The target is the CheW protein from Saccharophagus degradans.

Target sequence: MAKFKTSLFHYKDIAISVSTFNGLLGVYVRRYFYSSTLKKCGDGLTVFFGAYICYEDVAIGNDCTIEEYSLLSRCELGNDVVIAAGVSVMSGAHHHNIRDLDTLFRKSQGLLKTVRIGDNTWIGTKSVIMNDIAANSIVGAGAVVTRPVNEFDIVAGVPAKVIGSRKA

Starting minibinder: MDLQELHRKLIRAVAEYPSVQRTPLLQMFEFETRDGDLILLQVKRRPSEDGSRVYLDATLIFVTPDDDVEIATEEEPIR

In silico complex, binder last:
Amino acid sequence: MAKFKTSLFHYKDIAISVSTFNGLLGVYVRRYFYSSTLKKCGDGLTVFFGAYICYEDVAIGNDCTIEEYSLLSRCELGNDVVIAAGVSVMSGAHHHNIRDLDTLFRKSQGLLKTVRIGDNTWIGTKSVIMNDIAANSIVGAGAVVTRPVNEFDIVAGVPAKVIGSRKA
Amino acid sequence: MDLQELHRKLIRAVAEYPSVQRTPLLQMFEFETRDGDLILLQVKRRPSEDGSRVYLDATLIFVTPDDDVEIATEEEPIR
């Protein structure tokens, strides 16, 4: 199966369904699904229960892990990225017409921002990622990242701030 | 507009989506205001133990262009 066509269903709806397979079977099903549908998918992708990727225009390198209930919008992951449980990666507005609120919100007219997460990063449990994460960095659990994280930085808090460095 | 009022309006709007009505799995919705605020809405459908009610458990993360962050949680009955 060279590419999965979604003309009858939104890609997100299919990804949600695939996210509900339990155990080792689920890991293999999701690995096959994403390697067949994403723009780029390296070897060794592991996606746990309840986690899903919302768009096929996503690139993932080798040996990445996406733990339970993590939700990824439009992004590019390098190699050896660990997304811990309950993380949200947000890439910009995607909304349908909301009757009484249409005057408050922009229509989705431009490209979604691609959030880039570099090699060898650890994204902590329940964090929210709204900007780029450079290679070799760590995002602390519960952090809300609103600005780019520099290479080797350790960030935490809401909004996230640098609290240390991985440099050795 | 009051953040809690906005939160409840967004919850009611996304409650109408078939995917939200069909599965209790966590979902996210992304919005951007005309002023450039970013909104992440995370929702999960939760039937009550006796089945008499259905709730949406929701978390809203609101980020201004100046990186001010507000987080709110809400439980909204939808049935």

Every structure and outcome here reflects how a prediction model sees the interface, and none is a lab measurement.

The first mutant is p.Gln42Arg/p.Ile61Val; relative to the starting design, predicted binding deteriorates sharply. Binder Gln42 normally hydrogen-bonds to target Ser88, while Ile61 just grazes target Val128, Met130 and Val144. Arginine may be too long for the Ser88 site, but the mutant has no reliable pose to check that against. The starting design remains the current lead.

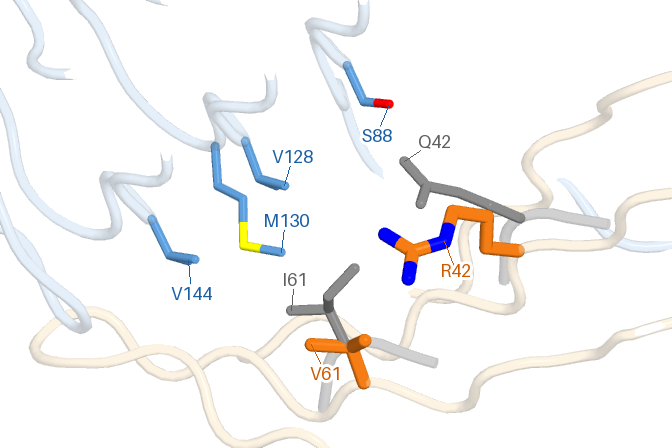
The p.Gln42Arg/p.Ile61Val changes overlaid on the starting pose, with old side chains in gray, new ones in orange, and target Ser88, Val128, Met130 and Val144 in blue. Each close-up shows one of several predicted models, with close polar atoms joined by dashes; the text counts only contacts that most of the models share.

My guess from the modelling is that p.Tyr17Leu/p.Phe31Thr weakens binding a great deal. Binder Tyr17 has no consistent partner, but Phe31, on the first strand, rests against target Ile98 and Phe105. A small, polar threonine probably cannot cover that greasy patch as a phenyl ring does, though no trustworthy complex emerges to confirm it.

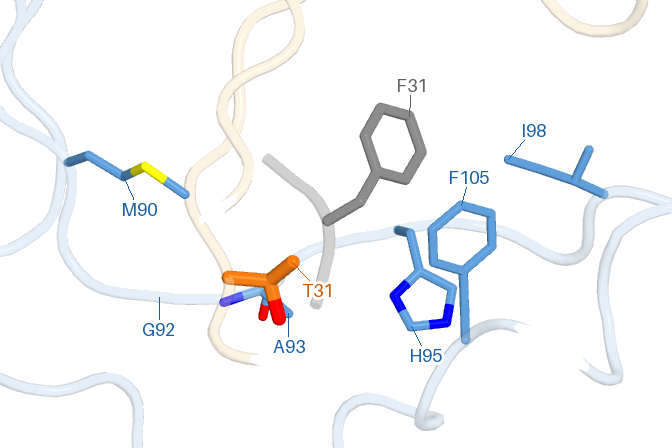
The p.Phe31Thr change on the starting pose, near target His95, Ile98 and Phe105.

Swapping in p.Met28Gln/p.Thr33Val is predicted to leave a much weaker binder. Binder Met28 lies across target Leu71, Leu72 and Ser73, with a backbone hydrogen bond to Lys12. Glutamine keeps only Leu71 of these and bonds to target Ser88 and the Val89 backbone. Binder residue 33 shifts from target Phe105 to Ile98, and binder Leu10 loses Phe105 too. Apparently the new hydrogen bonds do not repay the lost packing.

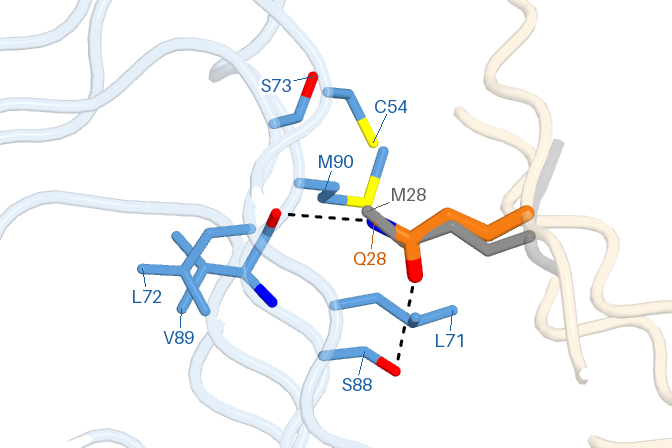
The p.Met28Gln change among target Leu71, Leu72, Ser73, Ser88 and Val89.

With p.Leu25Gln/p.Gln42Glu in place, the modelled binder falls far short of the current lead. Binder Leu25, a loop residue touching target Thr20, turns polar, and Gln42 trades its amide for a charged group that cannot donate a hydrogen bond to target Ser88. Either could hurt, and the placement is too uncertain to say which.

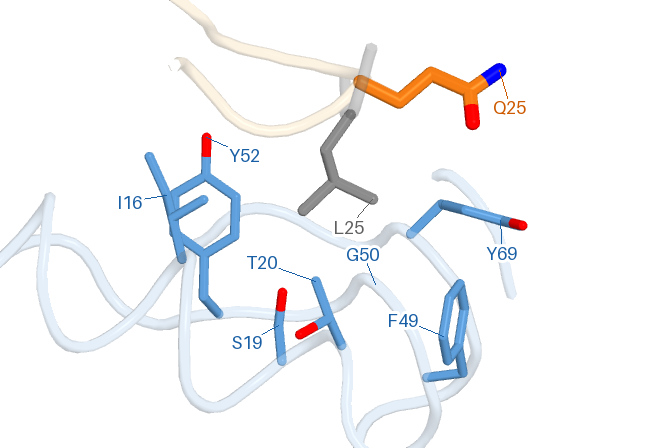
The p.Leu25Gln change on the starting pose, near target Ile16, Thr20, Phe49 and Tyr69.

For p.Leu26Glu/p.Glu32Asp, predicted binding drops steeply. In the current lead, binder Leu26 sits on target Leu71, and Glu32 holds target Arg106 through both backbone pairing and a salt bridge. No dependable pose results, but I suspect a charge is unwelcome beside Leu71, and the shorter aspartate may reach the arginine poorly.

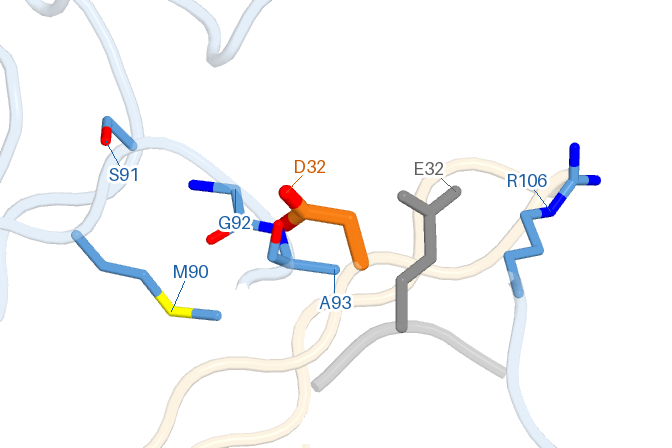
The p.Glu32Asp change on the starting pose, with target Gly92, Ala93 and Arg106.

I expect p.Glu30His/p.Val63Thr to weaken binding severely. Binder Glu30 hydrogen-bonds to target Ser73 and the backbone of Ser91 and Gly92, while Val63, on the third strand, touches target Met130 and Thr146. A carboxylate can accept several hydrogen bonds at once, which histidine would struggle to copy. That is inference, since the mutant cannot be placed reliably.

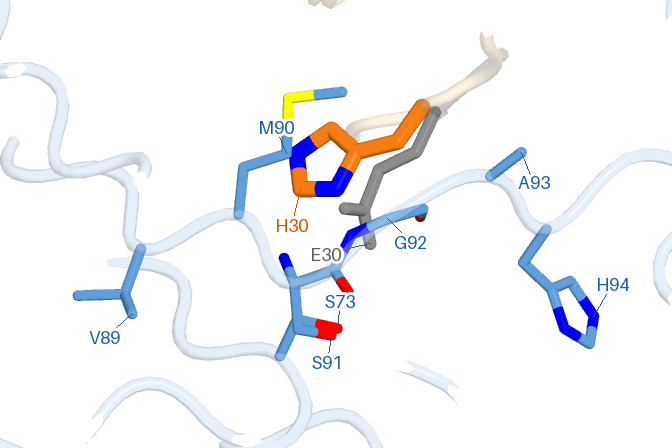
The p.Glu30His change on the starting pose, beside target Ser73, Ser91 and Gly92.

Introducing p.Ile39Glu/p.Leu40Gln gives a far weaker predicted binder. These second-strand neighbours serve different hydrophobic patches: binder Ile39 meets target Phe105, and binder Leu40 meets target Met90 and Val128. Burying polar groups there would mean stripping off their water for little return, which may be why no convincing complex forms.

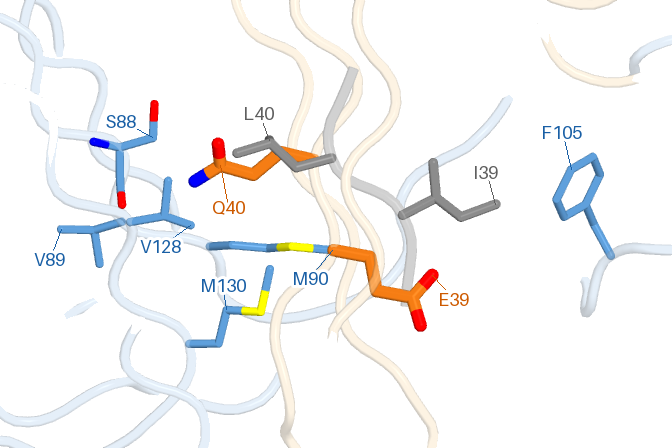
The p.Ile39Glu/p.Leu40Gln changes on the starting pose, with target Met90, Phe105 and Val128.

With p.Glu32Tyr/p.Leu38Pro, the binder appears to underperform the current lead in the prediction. Binder Tyr32 finds target Leu112 but gives up glutamate's salt bridge and backbone pairing with target Arg106. Binder Pro38 touches target Met90, where leucine had no regular partner. Losing Arg106 is a plausible cost, as is putting proline, which lacks a backbone NH, into a strand.

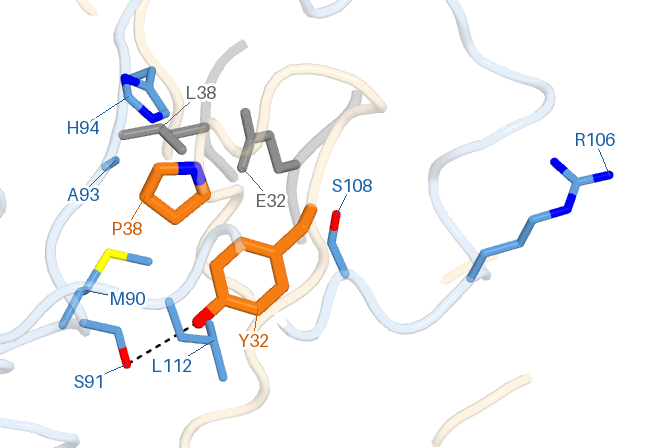
The p.Glu32Tyr/p.Leu38Pro changes with target Met90, Arg106 and Leu112.

Next is p.Thr33Trp/p.Arg34Phe; computed binding deteriorates heavily. Binder Thr33 and Arg34 both lean on target Phe105, and Arg34 also hydrogen-bonds with target Thr103, Leu104 and Arg106. The aromatic replacements land on target Ile98 and Arg99 instead, and binder Leu10 comes off Phe105. Extra bulk seems a poor substitute for that network.

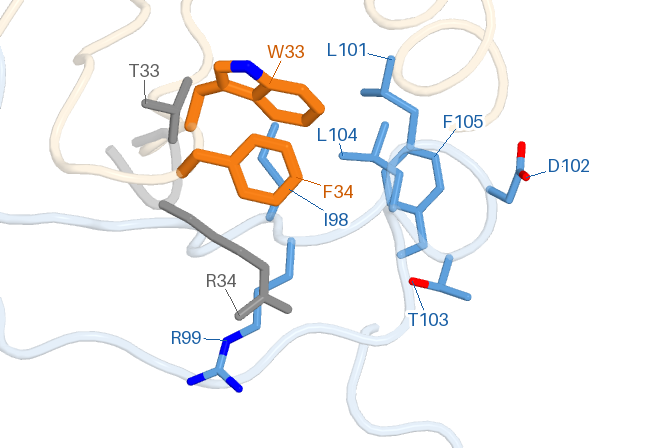
The p.Thr33Trp/p.Arg34Phe changes with target Ile98, Arg99, Thr103, Leu104 and Phe105.

My reading of the prediction is that p.Tyr17Glu/p.Ala72Leu strengthens binding. Neither original residue holds a steady contact; afterwards binder Glu17 only brushes target His96, and binder Leu72 still has no regular partner. Elsewhere, binder Leu6 gains target Phe105, and binder Met28 loses its backbone bond to target Lys12. These contacts do not clearly explain the gain. Both changes carry forward as the current lead.

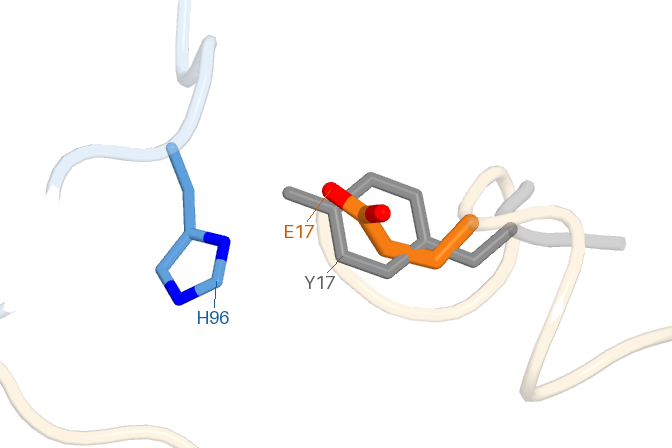
The p.Tyr17Glu change next to target His96.

Swapping in p.Arg22Asn/p.Asp67Met is expected to leave a much poorer binder. In the current lead, binder Arg22 forms a salt bridge with target Asp13, while binder Asp67 forms one with target Arg147 and hydrogen-bonds to Thr146. Neutral replacements can keep neither charge pair, a likely reason that the mutant finds no settled position.

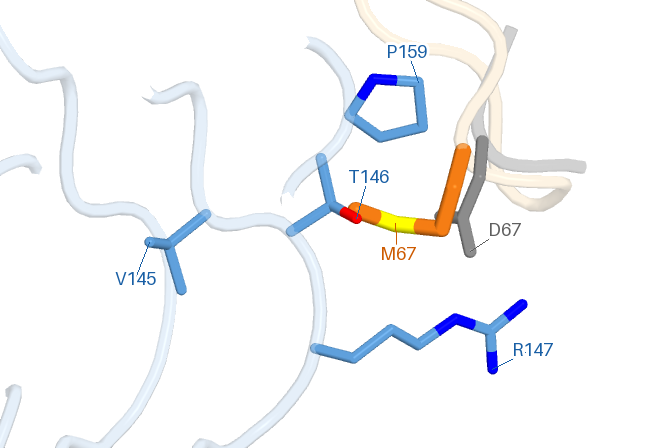
The p.Asp67Met change on the current lead's pose, near target Thr146, Arg147 and Pro159.

With p.Pro65Arg/p.Asp67Trp in place, predicted binding trails the current lead by a wide margin. Binder Pro65 skims target Arg147, whereas Arg65 makes no lasting contact. Binder Trp67 still lies against target Thr146 and Arg147, but without aspartate's hydrogen bond or salt bridge. Removing an acid and adding a base near an arginine is probably unfavorable. Packing also shifts farther away, with binder Leu26 leaving target Leu71.

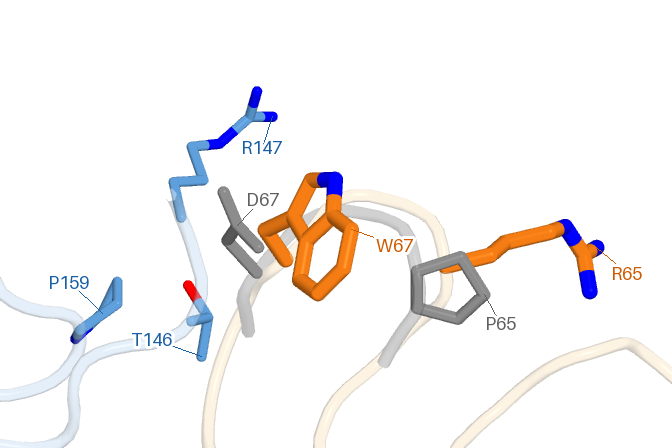
The p.Pro65Arg/p.Asp67Trp changes with target Thr146, Arg147 and Pro159.

For p.Leu10Phe/p.Glu30Trp, modelled binding worsens drastically. Binder Leu10, on the first helix, nestles against target Leu101 and Phe105, and binder Glu30 bonds to target Ser73, Ser91 and Gly92. Both replacements are larger, and tryptophan cannot accept hydrogen bonds as glutamate does. Without a credible pose, I cannot separate crowding from lost bonding.

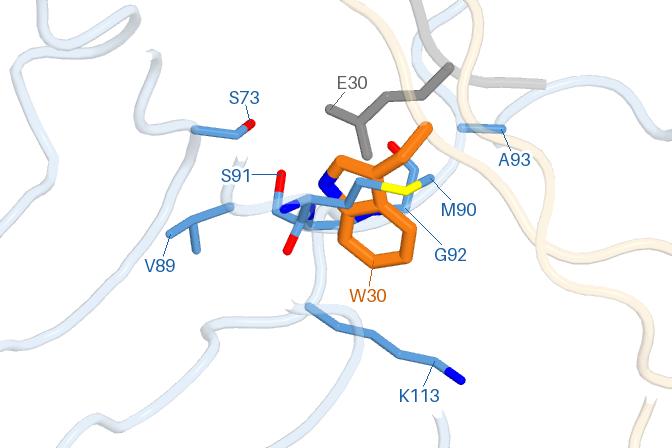
The p.Glu30Trp change on the current lead's pose, beside target Ser73, Met90, Ser91 and Gly92.

I expect p.Met28Pro/p.Gln42Glu to weaken binding greatly. Proline lacks the reach of binder Met28 across target Leu71, Leu72 and Ser73, and may distort the first strand. Binder Glu42 again puts a charge where a neutral amide met target Ser88. The mutant's position is unresolved, so both remain suspects.

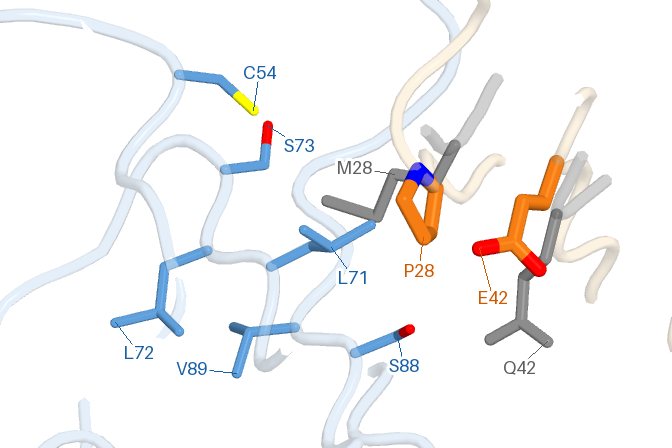
The p.Met28Pro/p.Gln42Glu changes on the current lead's pose, with target Leu71, Leu72, Ser73 and Ser88.

Bringing in p.Thr23Ser/p.Ile61Thr yields a stronger predicted binder. Binder residue 23 only grazes target Ile16 either way. Binder Thr61 settles onto target Val144, which isoleucine merely brushed. Binder Glu30 also gains target His94, although binder Thr33 loses a backbone bond to target Arg106. The smaller side chains may let the binder seat better, but neither is tested alone. This mutant becomes the current lead.

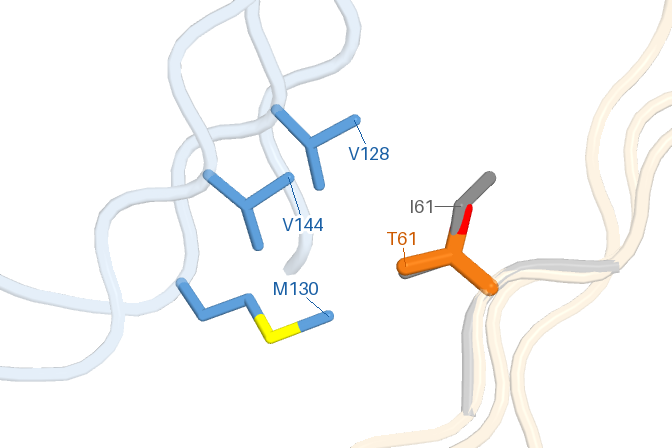
The p.Ile61Thr change facing target Val128, Met130 and Val144.

With p.Leu25Met/p.Leu38Thr in place, the binder is predicted to outbind the current lead. Binder Met25 keeps leucine's contacts with target Ile16 and Thr20 and adds Phe49 and Tyr69, plausibly because a long, flexible, sulfur-bearing chain fits well against aromatic rings. Binder Thr38 picks up target Met130, where leucine had no steady contact. Binder Leu26 also gains target Tyr69, while binder Val63 loses target Thr146. The changes share the credit, and both join the current lead.

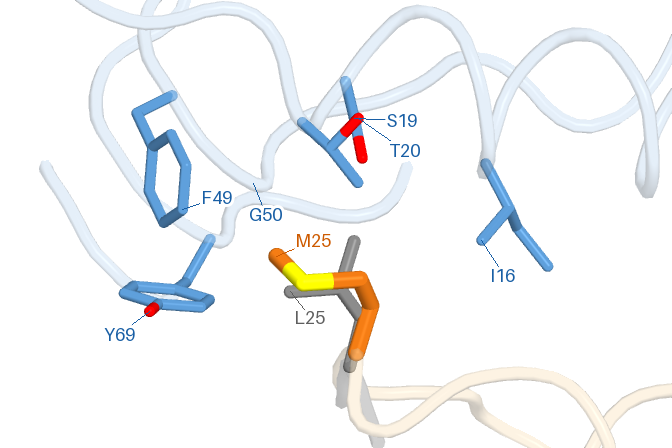
The p.Leu25Met change among target Ile16, Thr20, Phe49 and Tyr69.

For p.Leu10Phe/p.Ser23Ala, predicted binding deteriorates sharply. Binder Ser23 hardly reaches target Ile16, whereas binder Leu10 fits against target Leu101 and Phe105. Phenylalanine at position 10 has now appeared in two mutants with no reliable pose, which suggests crowding, though losing the serine hydroxyl could matter too.

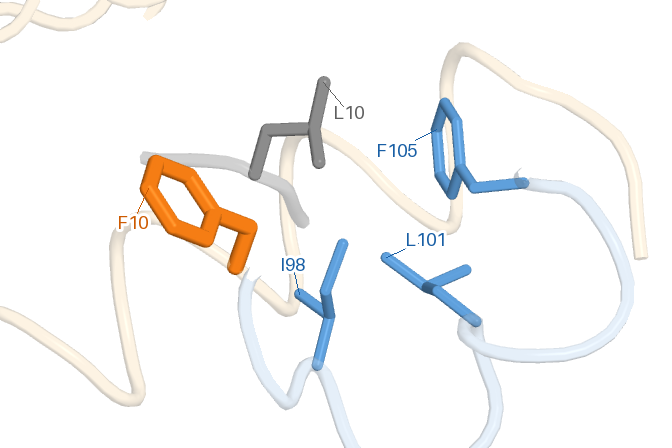
The p.Leu10Phe change on the current lead's pose, near target Ile98, Leu101 and Phe105.

The best design overall carries p.Tyr17Glu/p.Thr23Ser/p.Leu25Met/p.Leu38Thr/p.Ile61Thr/p.Ala72Leu. It is predicted to bind far better than the start, with a confidently modelled interface.

Final sequence: MDLQELHRKLIRAVAEEPSVQRSPMLQMFEFETRDGDTILLQVKRRPSEDGSRVYLDATLTFVTPDDDVEILTEEEPIR

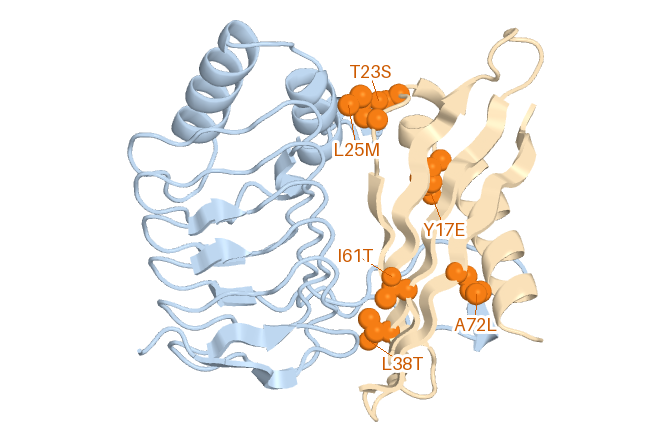
The whole final complex, with the target in pale blue, the binder in pale orange, and side chains that differ from the start as orange spheres.

For this target, the predictions favor hydrophobic coverage held in register by specific polar contacts, much of it from binder residues 25 to 34. The target patch of Ile98, Leu101 and Phe105 takes nonpolar partners, here binder Leu6, Leu10, Phe31 and Ile39. The target surface around Phe49, Tyr69 and Leu71 suits flexible hydrophobic chains such as binder Met25, Leu26 and Met28. Binder Leu40 covers target Met90 and Val128, and compact threonines at binder positions 38 and 61 fit against target Met130 and Val144.

On the polar side, they favor glutamate at binder position 30 for the backbone of target Ser91 and Gly92, a neutral amide at 42 for target Ser88, and binder Thr33 and Arg34 along target residues 103 to 106. They also favor keeping the charge pairs: binder Arg22, Glu32 and Asp67 with target Asp13, Arg106 and Arg147, respectively.

They disfavor removing those charges, making binder positions 25, 26, 28, 31, 39 or 40 polar, charging position 42, putting proline in the strands, and placing large aromatics at 10, 30, 33 or 34. Since every mutant pairs two changes, each single-position rule is an inference. The predicted gains all come from adjusting lightly engaged positions or extending an existing hydrophobic contact while the polar anchors stay in place.